# Mapping a modelled antibody interface on a Thermoprotei thioredoxin family protein

## The starting design and its position

The target was a thioredoxin family protein from Thermoprotei, and the sequence used may represent one domain of it. The binder was an antibody Fv, whose heavy and light variable domains are called HC and LC here. No structure or affinity was measured: the complexes were modelled, and every verdict on binding is a computed judgement, drawn from how a structure prediction model rated the interface.

Target sequence: MELMCKPKRLIVVTASYDPLRRKVMRVVNKVASERGLEVEVREEDWVFLVRHGEKDELGGAPIPQVFVECEDGTIRHALTRIPLDERGKPDPQAAERAIASALSG

Starting design, HC then LC: VH: QVQLVQSGGGLVKPGGSLRLSCAASGFKFSSSIMSWIRQAPGKGLEWVSDINSNGALTEYADFVKGRLTISRDNVKNSMYLHMNSLRVEDTAVYYCARILGSLDVWGQGTLVTVSA VL: EIVMTQSPGTLSLSPGETATLSCRASQMVELYWFAWYQQRRGQAPRLLIYGASDRYTDTPDRFRGSGSGTDFILTISRLEPEDFAVYYCQYDHDKGMTFGQGTKLEIK

Computed backbone of the complex, before any changes:
């Protein structure tokens, strides 16, 4: 089942006021370029987040979130925000690995 | 041969307008984030603007104040800087660059001189 | 607002020597977004080091980046004539990019 989802693009749900937008976009575009994938940005697409997004402890879907769209239209969650390292600082390499893991299925 | 070739530029009076062009080849332009960086004569590098791969997200340095507009045409594999209301302090060499993690590919630079 | 301050402003050395160039950030920065660029006279800048310590394609191994937090170092061993240029540190932060003012490495 998972091996049948062939990735075609990465989808980023974000907003202009999102302080993480710039960093997440850098990571996403790097992975996409290395893998030959398209990148789609969905500005404030809250409906998409309700349907596909990871929810926090309060039931909200924080931004930014990254998804894999497969050729068959399947949507898989790849990343919520940027993971933090053991010092509580953003870890972009961990974000790259999370997206790469989601691409592998 | 990843390459960015720039054109446009020249001498213009204060208040004038110019359009700078940056033509890409040797990579999938439509998948890349692009940037403009400038360098005043004898000075250091200064970031101007970024544009995401499909053109939907743009960011500008504070000094731009709406006078410079970045755009791209993915059919023509080209990026542009539309410059309006130019001031003497905008005199600089303008570089286009690709962002792949960092600014990994640069154009040759285009001189813009704003002088009465 | 992050300010990147390079020192020294000018460094005068001879071929074969080792250059040590410093860049200080006004606040803690993440290594992943930190880079060094070289600009030879009359040329566009080129990427040397990304992620604070990783050499970009075709960067000679005599170029080494190090540091963390607020203090970063570019070390150039066994200086060649083509290494006499201006060097910029750069950080890509949440509001855009900031470059240091540059260090000019000139032949003594």

Residues are numbered sequentially along each chain, not by an antibody scheme. In the starting model, the binder lay across a strongly basic helix of the target, which presents Arg21, Arg22, Lys23, Arg26 and Lys30. The binder met these with acids: HC Asp50 and LC Asp92 each formed salt bridges with target Arg22 and Arg26, HC Glu59 paired with target Arg22, and LC Glu30 paired with target Lys23. Between the charges lay less polar contacts. HC Ile33, Leu57, Ile99 and Leu100 packed against the helix, with Leu57 also reaching target Val41 on a neighbouring strand. On the other side, LC Tyr32 and Trp33 met target Pro92, and Tyr32 hydrogen-bonded to target Glu96. The backbone of LC His93 hydrogen-bonded to target Arg22.

## CDR-L1 at the proline, and the centre of CDR-H1

The first mutant carried LC Trp33 to Phe. In CDR-L1, Trp33 had packed on target Lys23, Arg26 and Pro92. For this variant, the predicted target affinity was higher than that of the starting design, and the change was carried forward. Phe33 kept all three contacts, while neighbouring LC Tyr32 gained packing on target Val27 and lost its packing on target Glu96. A smaller aromatic ring probably suits this site while still covering the proline and the basic side chains.

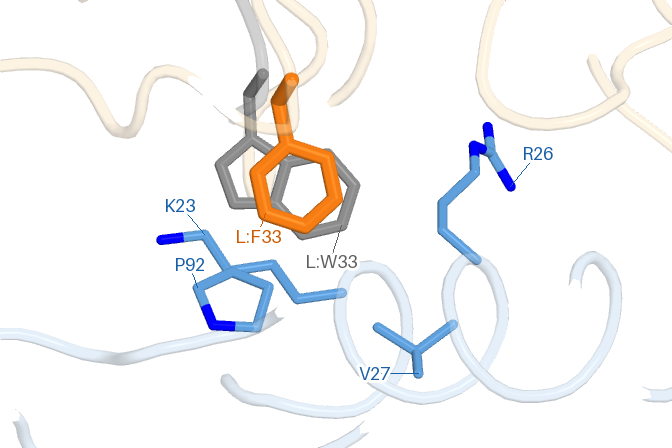
Close-up of LC Trp33 to Phe, with the old side chain in gray, the new one in orange and target Lys23, Arg26, Val27 and Pro92 in blue. Throughout, dashed lines are the polar contacts of just the one model drawn; the text counts only contacts that most of the models share.

The second mutant combined HC Ile33 to Ser with LC Gly96 to Asp. Ile33, in CDR-H1, packed on target Asn29; Gly96, in CDR-L3, made only slight contact with target Arg22. With both changes made in this binder, predicted binding went down sharply, and neither was kept. The model no longer placed either residue reliably against the target. Serine gives up the nonpolar bulk of isoleucine, which may have contributed, but the two changes were never separated and the loss cannot be assigned to one of them.

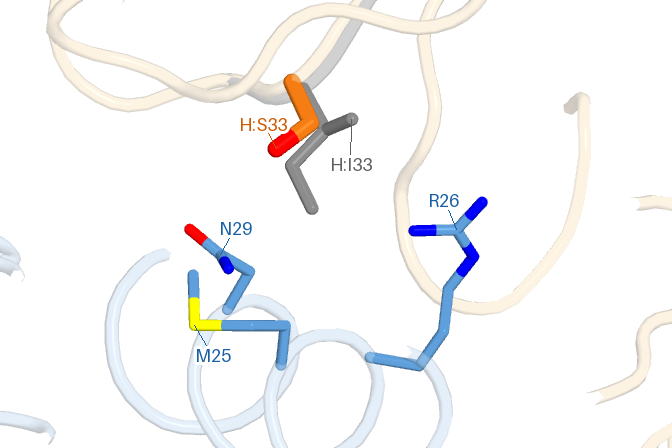
Close-up of HC Ile33 to Ser, laid onto the earlier design's pose, with target Met25, Arg26 and Asn29.

Next came LC Tyr32 to Arg. Tyr32 packed on target Val27, Pro92 and Gln93 and hydrogen-bonded to target Glu96. The predicted effect on target engagement was a large reduction relative to the best design so far, which therefore stood. No dependable placement of Arg32 emerged. Its positive charge might have been drawn to Glu96, but losing the aromatic ring probably cost more than any such attraction returned.

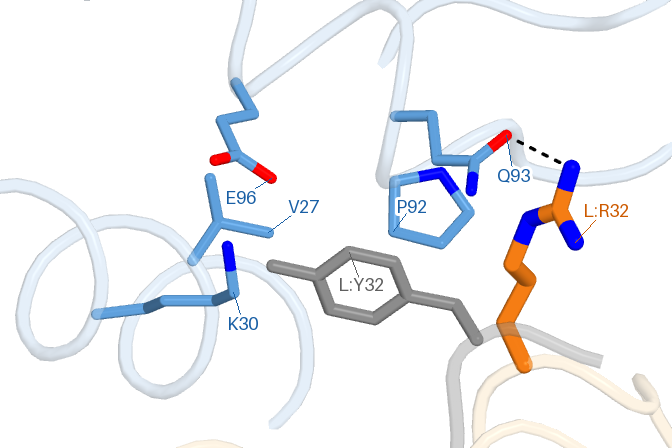
Close-up of LC Tyr32 to Arg, with target Val27, Lys30, Pro92, Gln93 and Glu96.

## CDR-H3 and CDR-H2 over the basic helix

Attention then moved to CDR-H3 with HC Ile99 to Lys. Ile99 packed on target Arg26. The computed affinity showed a steep decline from the best design so far, and Ile99 was retained. The model gave no trustworthy position for Lys99. The likely reason is charge: a lysine here would bring a second positive group towards Arg26.

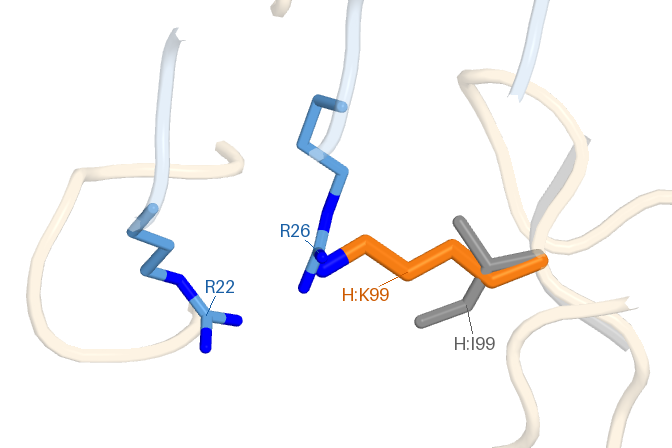
Close-up of HC Ile99 to Lys, laid onto the earlier design's pose, with target Arg22 and Arg26.

A similar change was made in CDR-H2, HC Leu57 to Lys. Leu57 packed on target Arg21 and Val41. Within the binder, this change greatly decreased the predicted affinity for the target, and it was not carried forward. Again the new side chain could not be placed with confidence. Lysine brings positive charge close to Arg21, an unfavourable pairing that probably explains much of the loss.

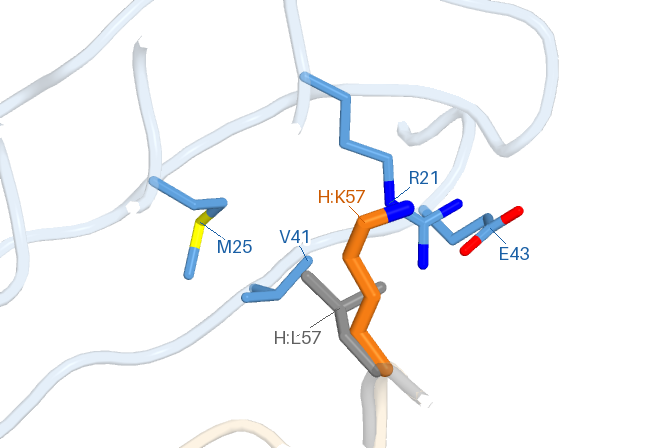
Close-up of HC Leu57 to Lys, laid onto the earlier design's pose, with target Arg21, Met25, Val41 and Glu43.

The next mutant carried HC Gly101 to Ala, at a CDR-H3 position that only grazed target Arg26 and Lys30. Its predicted target affinity was similar to that of the best design so far, which was left unchanged. Ala101 packed on Lys30. Elsewhere, the HC Ser31 side chain gained a hydrogen bond to the backbone of target Leu37, and the HC Ile99 backbone gained one to target Asn29. The contacts do not explain why these additions brought no predicted gain.

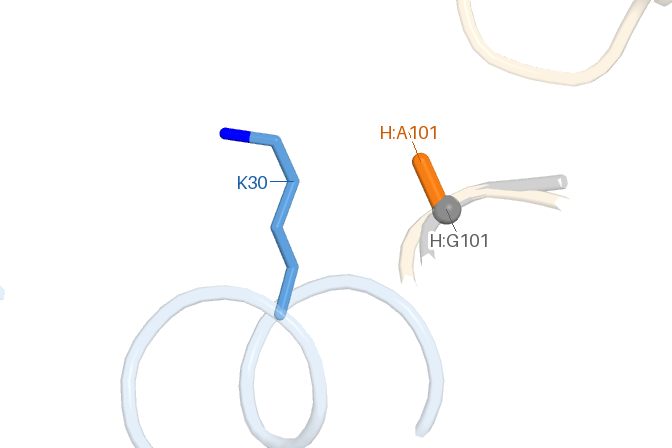
Close-up of HC Gly101 to Ala, with target Lys30.

HC Ile99 to Gln returned to the residue packed on target Arg26, this time with a polar but uncharged replacement. When the change was made in this binder, predicted binding stayed put, and Ile99 remained in the design. Gln99 still packed on Arg26. The side chains of HC Lys28 and Ser31 also gained hydrogen bonds to the backbones of target Gly36 and Leu37, respectively. Glutamine adds no positive charge beside the arginine, which may be why it was tolerated where lysine was not.

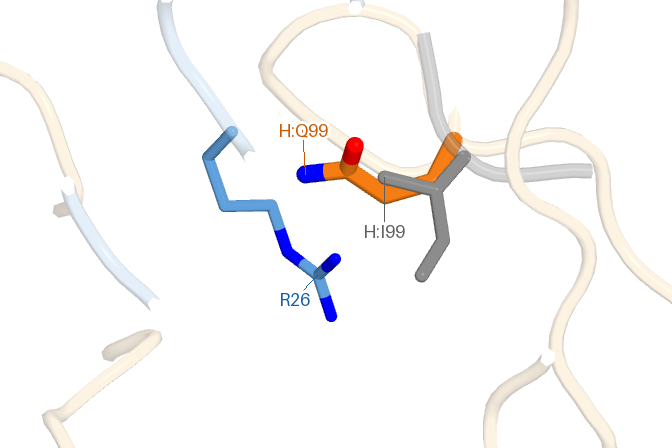
Close-up of HC Ile99 to Gln, with target Arg26.

HC Glu59 to Met removed an acid from CDR-H2, where Glu59 formed a salt bridge with target Arg22. The predicted engagement of the target was reduced relative to the best design so far, and Glu59 was kept. Met59 still packed on Arg22, but an uncharged side chain cannot form the salt bridge, and that loss is the probable cause.

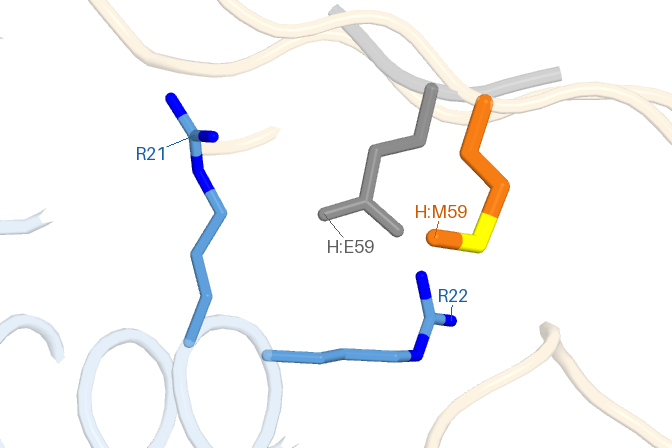
Close-up of HC Glu59 to Met, with target Arg21 and Arg22.

## CDR-L1 again, and the neighbouring tip of CDR-H3

The mutant LC Phe33 to Tyr added a hydroxyl group to the ring packed on target Lys23, Arg26 and Pro92. The computed affinity showed no departure from the best design so far, so phenylalanine stayed. Tyr33 preserved the packing and its side chain hydrogen-bonded to the backbone of Lys23. The retained aromatic contact fits the unchanged prediction, although the extra hydrogen bond brought no visible benefit.

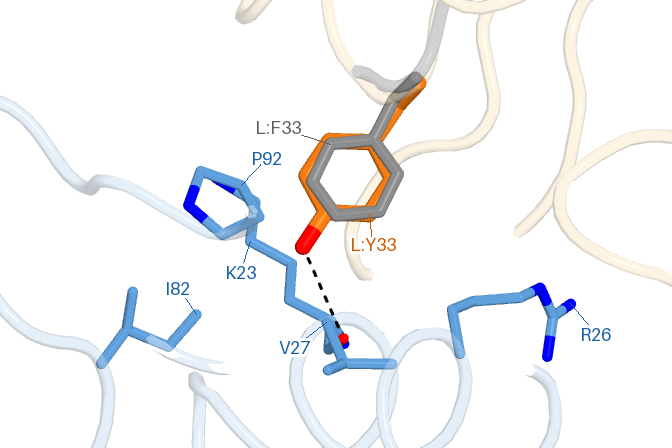
Close-up of LC Phe33 to Tyr, with target Lys23, Arg26, Val27, Ile82 and Pro92.

In CDR-H3, HC Leu100 to Val shortened a nonpolar side chain that made only light contact with target Lys30 and Ser33. Within the binder, this change increased the predicted affinity for the target, and Val100 was carried forward. Val100 packed on Ser33. Nearby, the HC Ser31 backbone gained a hydrogen bond to Ser33, while the side chains of HC Ser31 and Lys28 gained hydrogen bonds to the backbones of target Leu37 and Gly36. The smaller side chain may simply fit better beside Ser33.

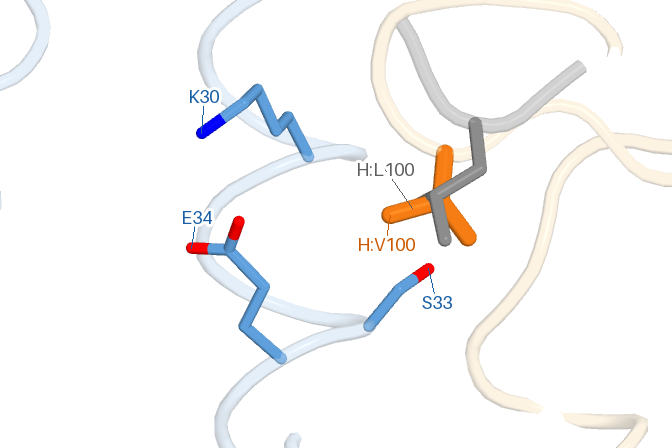
Close-up of HC Leu100 to Val, with target Lys30, Ser33 and Glu34.

## CDR-H2 at the strand, and the acid of CDR-L1

HC Asn52 to Ser was tested alone first. Asn52, in CDR-H2, made only marginal contact with target Met25 and Val41. This variant's predicted target affinity was similar to that of the best design so far, and it was not adopted. Ser52 held no lasting contact with the target, and LC Glu30 lost some packing on target Pro90. So little had depended on Asn52 that a small effect is unsurprising.

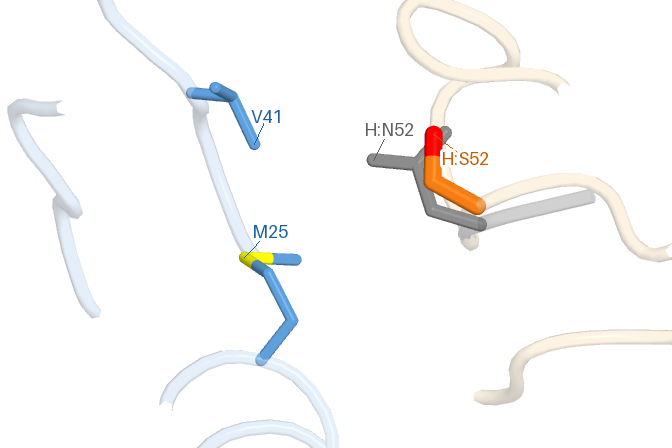
Close-up of HC Asn52 to Ser, with target Met25 and Val41.

The same change was then paired with a second, giving HC Asn52 to Ser together with HC Asn54 to Asp. Asn54 had only brushed target Val39, Glu40 and Val41. With the pair in this binder, predicted binding went up, and both changes were carried forward. Ser52 touched Met25 only lightly, whereas Asp54 packed on Val39 and its side chain hydrogen-bonded to the backbone of Val41. Since Asn52 to Ser alone had made no clear difference, the gain probably depended on Asp54, although that change was never tested by itself.

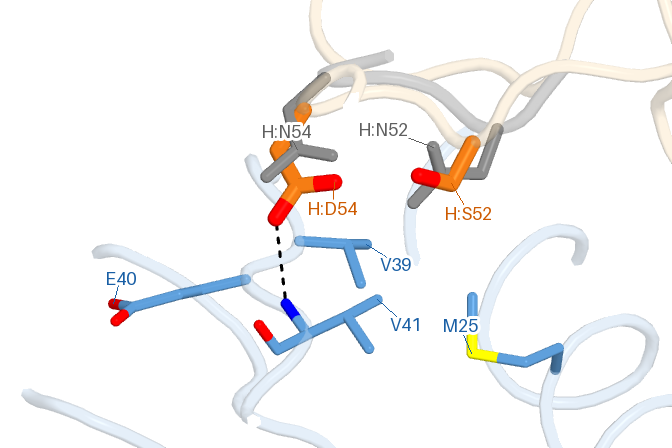
Close-up of HC Asn52 to Ser and HC Asn54 to Asp, with target Met25, Val39, Glu40 and Val41.

LC Glu30 to Asp shortened the CDR-L1 acid that formed a salt bridge with target Lys23. The predicted effect on target engagement was comparable to the best design so far, and Glu30 was retained. Asp30 packed on target Pro92 and no longer made the salt bridge. It did keep a negative charge in a basic neighbourhood, which may have softened the loss.

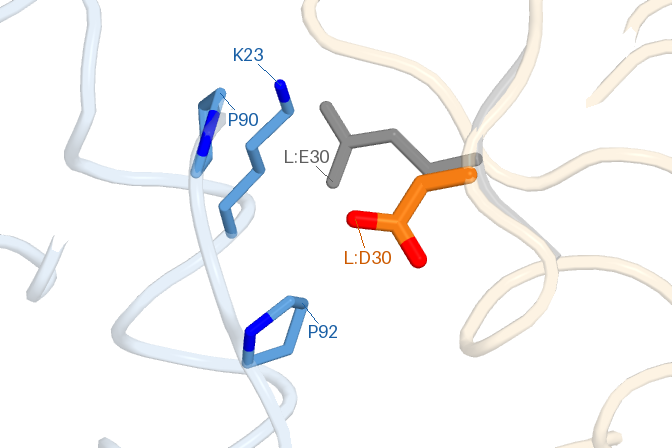
Close-up of LC Glu30 to Asp, with target Lys23, Pro90 and Pro92.

## CDR-H1 at the glycine loop, and the surrounding loops

The next mutant joined HC Ser31 to His with LC Tyr32 to Phe. The Ser31 backbone hydrogen-bonded to target Ser33, its side chain hydrogen-bonded to the backbone of target Leu37, and it packed on target Gly36. LC Tyr32 packed on target Val27, Pro92 and Gln93 and hydrogen-bonded to Glu96. The computed affinity showed a large decline from the best design so far, and both changes were dropped. His31 kept the backbone hydrogen bond and packed on Gly36, Leu37 and Glu38, but lost the side-chain hydrogen bond. Phe32 packed on Val27, Lys30 and Pro92 without the bond to Glu96. HC Lys28 also lost its contacts with Gly36, and HC Ser32 its hydrogen bond to Ser33. Lost polar contacts are a plausible cause, but the two changes cannot be ranked.

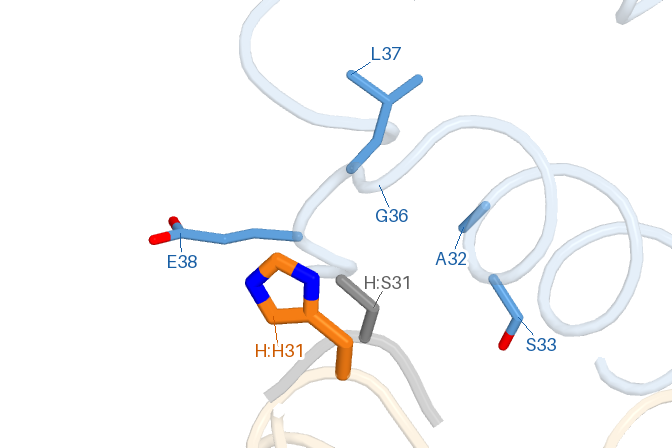
Close-up of HC Ser31 to His, with target Ala32, Ser33, Gly36, Leu37 and Glu38.

HC Ile99 to Val trimmed the CDR-H3 side chain packed on target Arg26, whose backbone also hydrogen-bonded to target Asn29. Within the binder, this change did not alter the predicted affinity for the target, and isoleucine was kept. Val99 reproduced both contacts, in keeping with a site that accepts uncharged side chains of differing size.

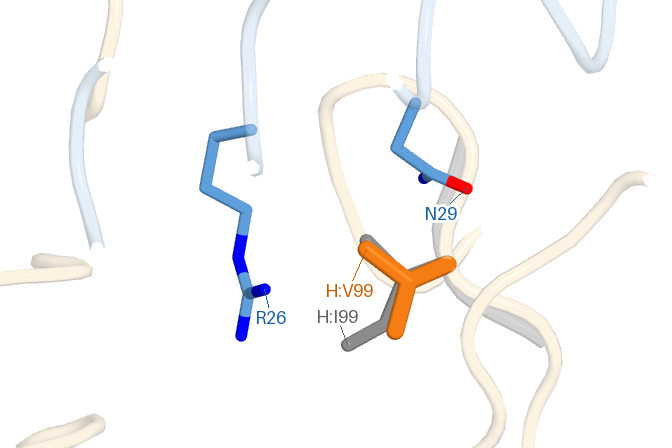
Close-up of HC Ile99 to Val, with target Arg26 and Asn29.

HC Ser31 to Asp tested a negative charge at the CDR-H1 position bonded to target Ser33 and Leu37 and packed on Gly36. Its predicted target affinity was far lower than that of the best design so far, and Ser31 was restored. Asp31 made only faint contact with target Asn29, Ser33, Gly36, Leu37 and Glu38. HC Lys28 lost its contacts with Gly36, and HC Ser32 its hydrogen bond to Ser33. Repulsion between Asp31 and nearby Glu38 is a likely contributor.

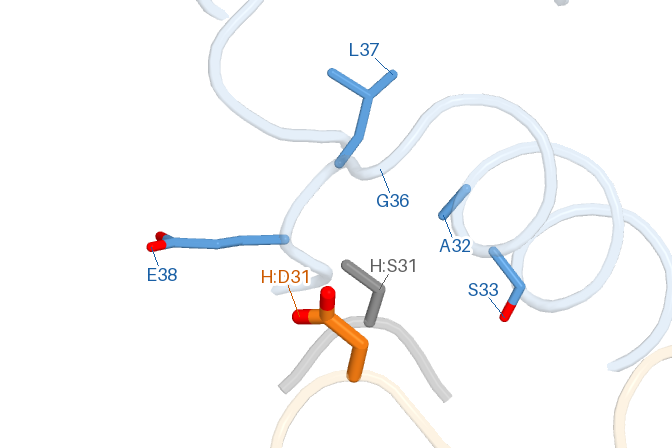
Close-up of HC Ser31 to Asp, with target Ala32, Ser33, Gly36, Leu37 and Glu38.

LC Phe33 to Gly removed the whole side chain that packed on target Lys23, Arg26 and Pro92. With this change in the binder, predicted binding went down, and Phe33 was retained. Gly33 had no stable contact with the target, and LC Tyr32 lost its packing on Gln93. The missing aromatic surface is the probable reason.

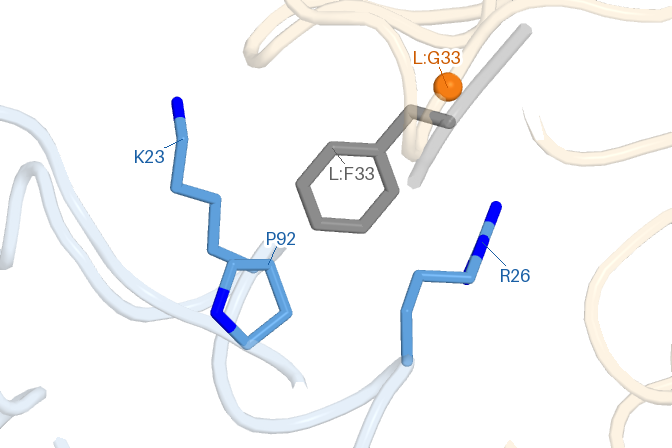
Close-up of LC Phe33 to Gly, with target Lys23, Arg26 and Pro92.

HC Ser53 to Pro altered CDR-H2 next to Asp54, where Ser53 had barely met target Val39. The predicted engagement of the target was improved relative to the best design so far, and Pro53 was carried forward. Pro53 packed on Val39, HC Asp54 added packing on Val41, and HC Lys28 packed on Glu38 while losing its hydrogen bond to the Gly36 backbone. Proline's nonpolar surface probably suits the valine better than serine's small polar side chain.

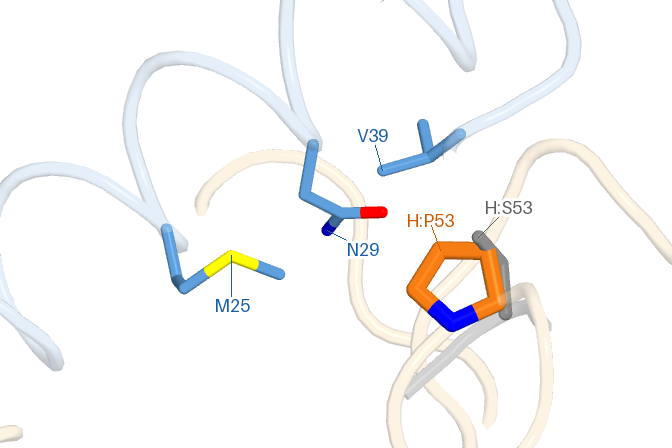
Close-up of HC Ser53 to Pro, with target Met25, Asn29 and Val39.

## The overall best design

The overall best design was the one that ended with HC Pro53. It differed from the start by LC Trp33 to Phe and by HC Leu100 to Val, Asn52 to Ser, Asn54 to Asp and Ser53 to Pro. Its predicted affinity was far higher than that of the starting design, and its interface was modelled with confidence. Whether it binds in reality is unknown.

Final design, HC then LC: VH: QVQLVQSGGGLVKPGGSLRLSCAASGFKFSSSIMSWIRQAPGKGLEWVSDISPDGALTEYADFVKGRLTISRDNVKNSMYLHMNSLRVEDTAVYYCARIVGSLDVWGQGTLVTVSA VL: EIVMTQSPGTLSLSPGETATLSCRASQMVELYFFAWYQQRRGQAPRLLIYGASDRYTDTPDRFRGSGSGTDFILTISRLEPEDFAVYYCQYDHDKGMTFGQGTKLEIK

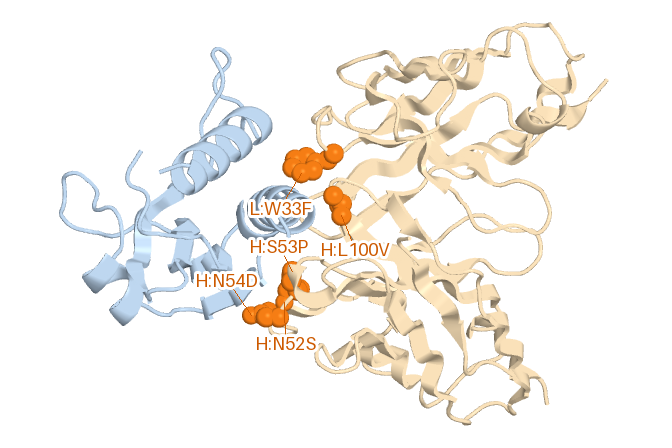
The whole final complex, with the target in pale blue, the binder in pale orange and the side chains that differ from the start as orange spheres.

## What this target asks of a binder

The predictions favor acids facing the basic helix. HC Asp50 and LC Asp92 bridged target Arg22 and Arg26 in the final model, though neither was varied. HC Glu59, which bridged Arg21 and Arg22, was better kept than replaced by methionine. LC position 30 accepted either acid.

Between these charges, uncharged side chains are favored. HC Ile99 could become valine or glutamine with little predicted effect, but lysine there, or at HC Leu57, was strongly disfavored beside the target's arginines. HC Ile33 is best left nonpolar as a precaution, since its only replacement was tested alongside another change.

At target Pro92, LC position 33 wants an aromatic ring: phenylalanine was favored over tryptophan, tyrosine matched it, and glycine was worse. LC Tyr32 also appears valuable. Arginine was strongly disfavored there, while the case against phenylalanine is uncertain because HC Ser31 changed with it.

At the target's Gly36 and Leu37 loop, small, polar HC Ser31 is the safest choice; aspartate was strongly disfavored, and histidine fared badly only in combination. Beside target Ser33, HC Val100 was preferred to leucine. Along the target strand, the predictions favor HC Pro53 against Val39 and probably HC Asp54 at Val41, while HC position 52 seems to matter little. Above all, they advise against adding positive charge over the basic helix, or negative charge near target Glu38.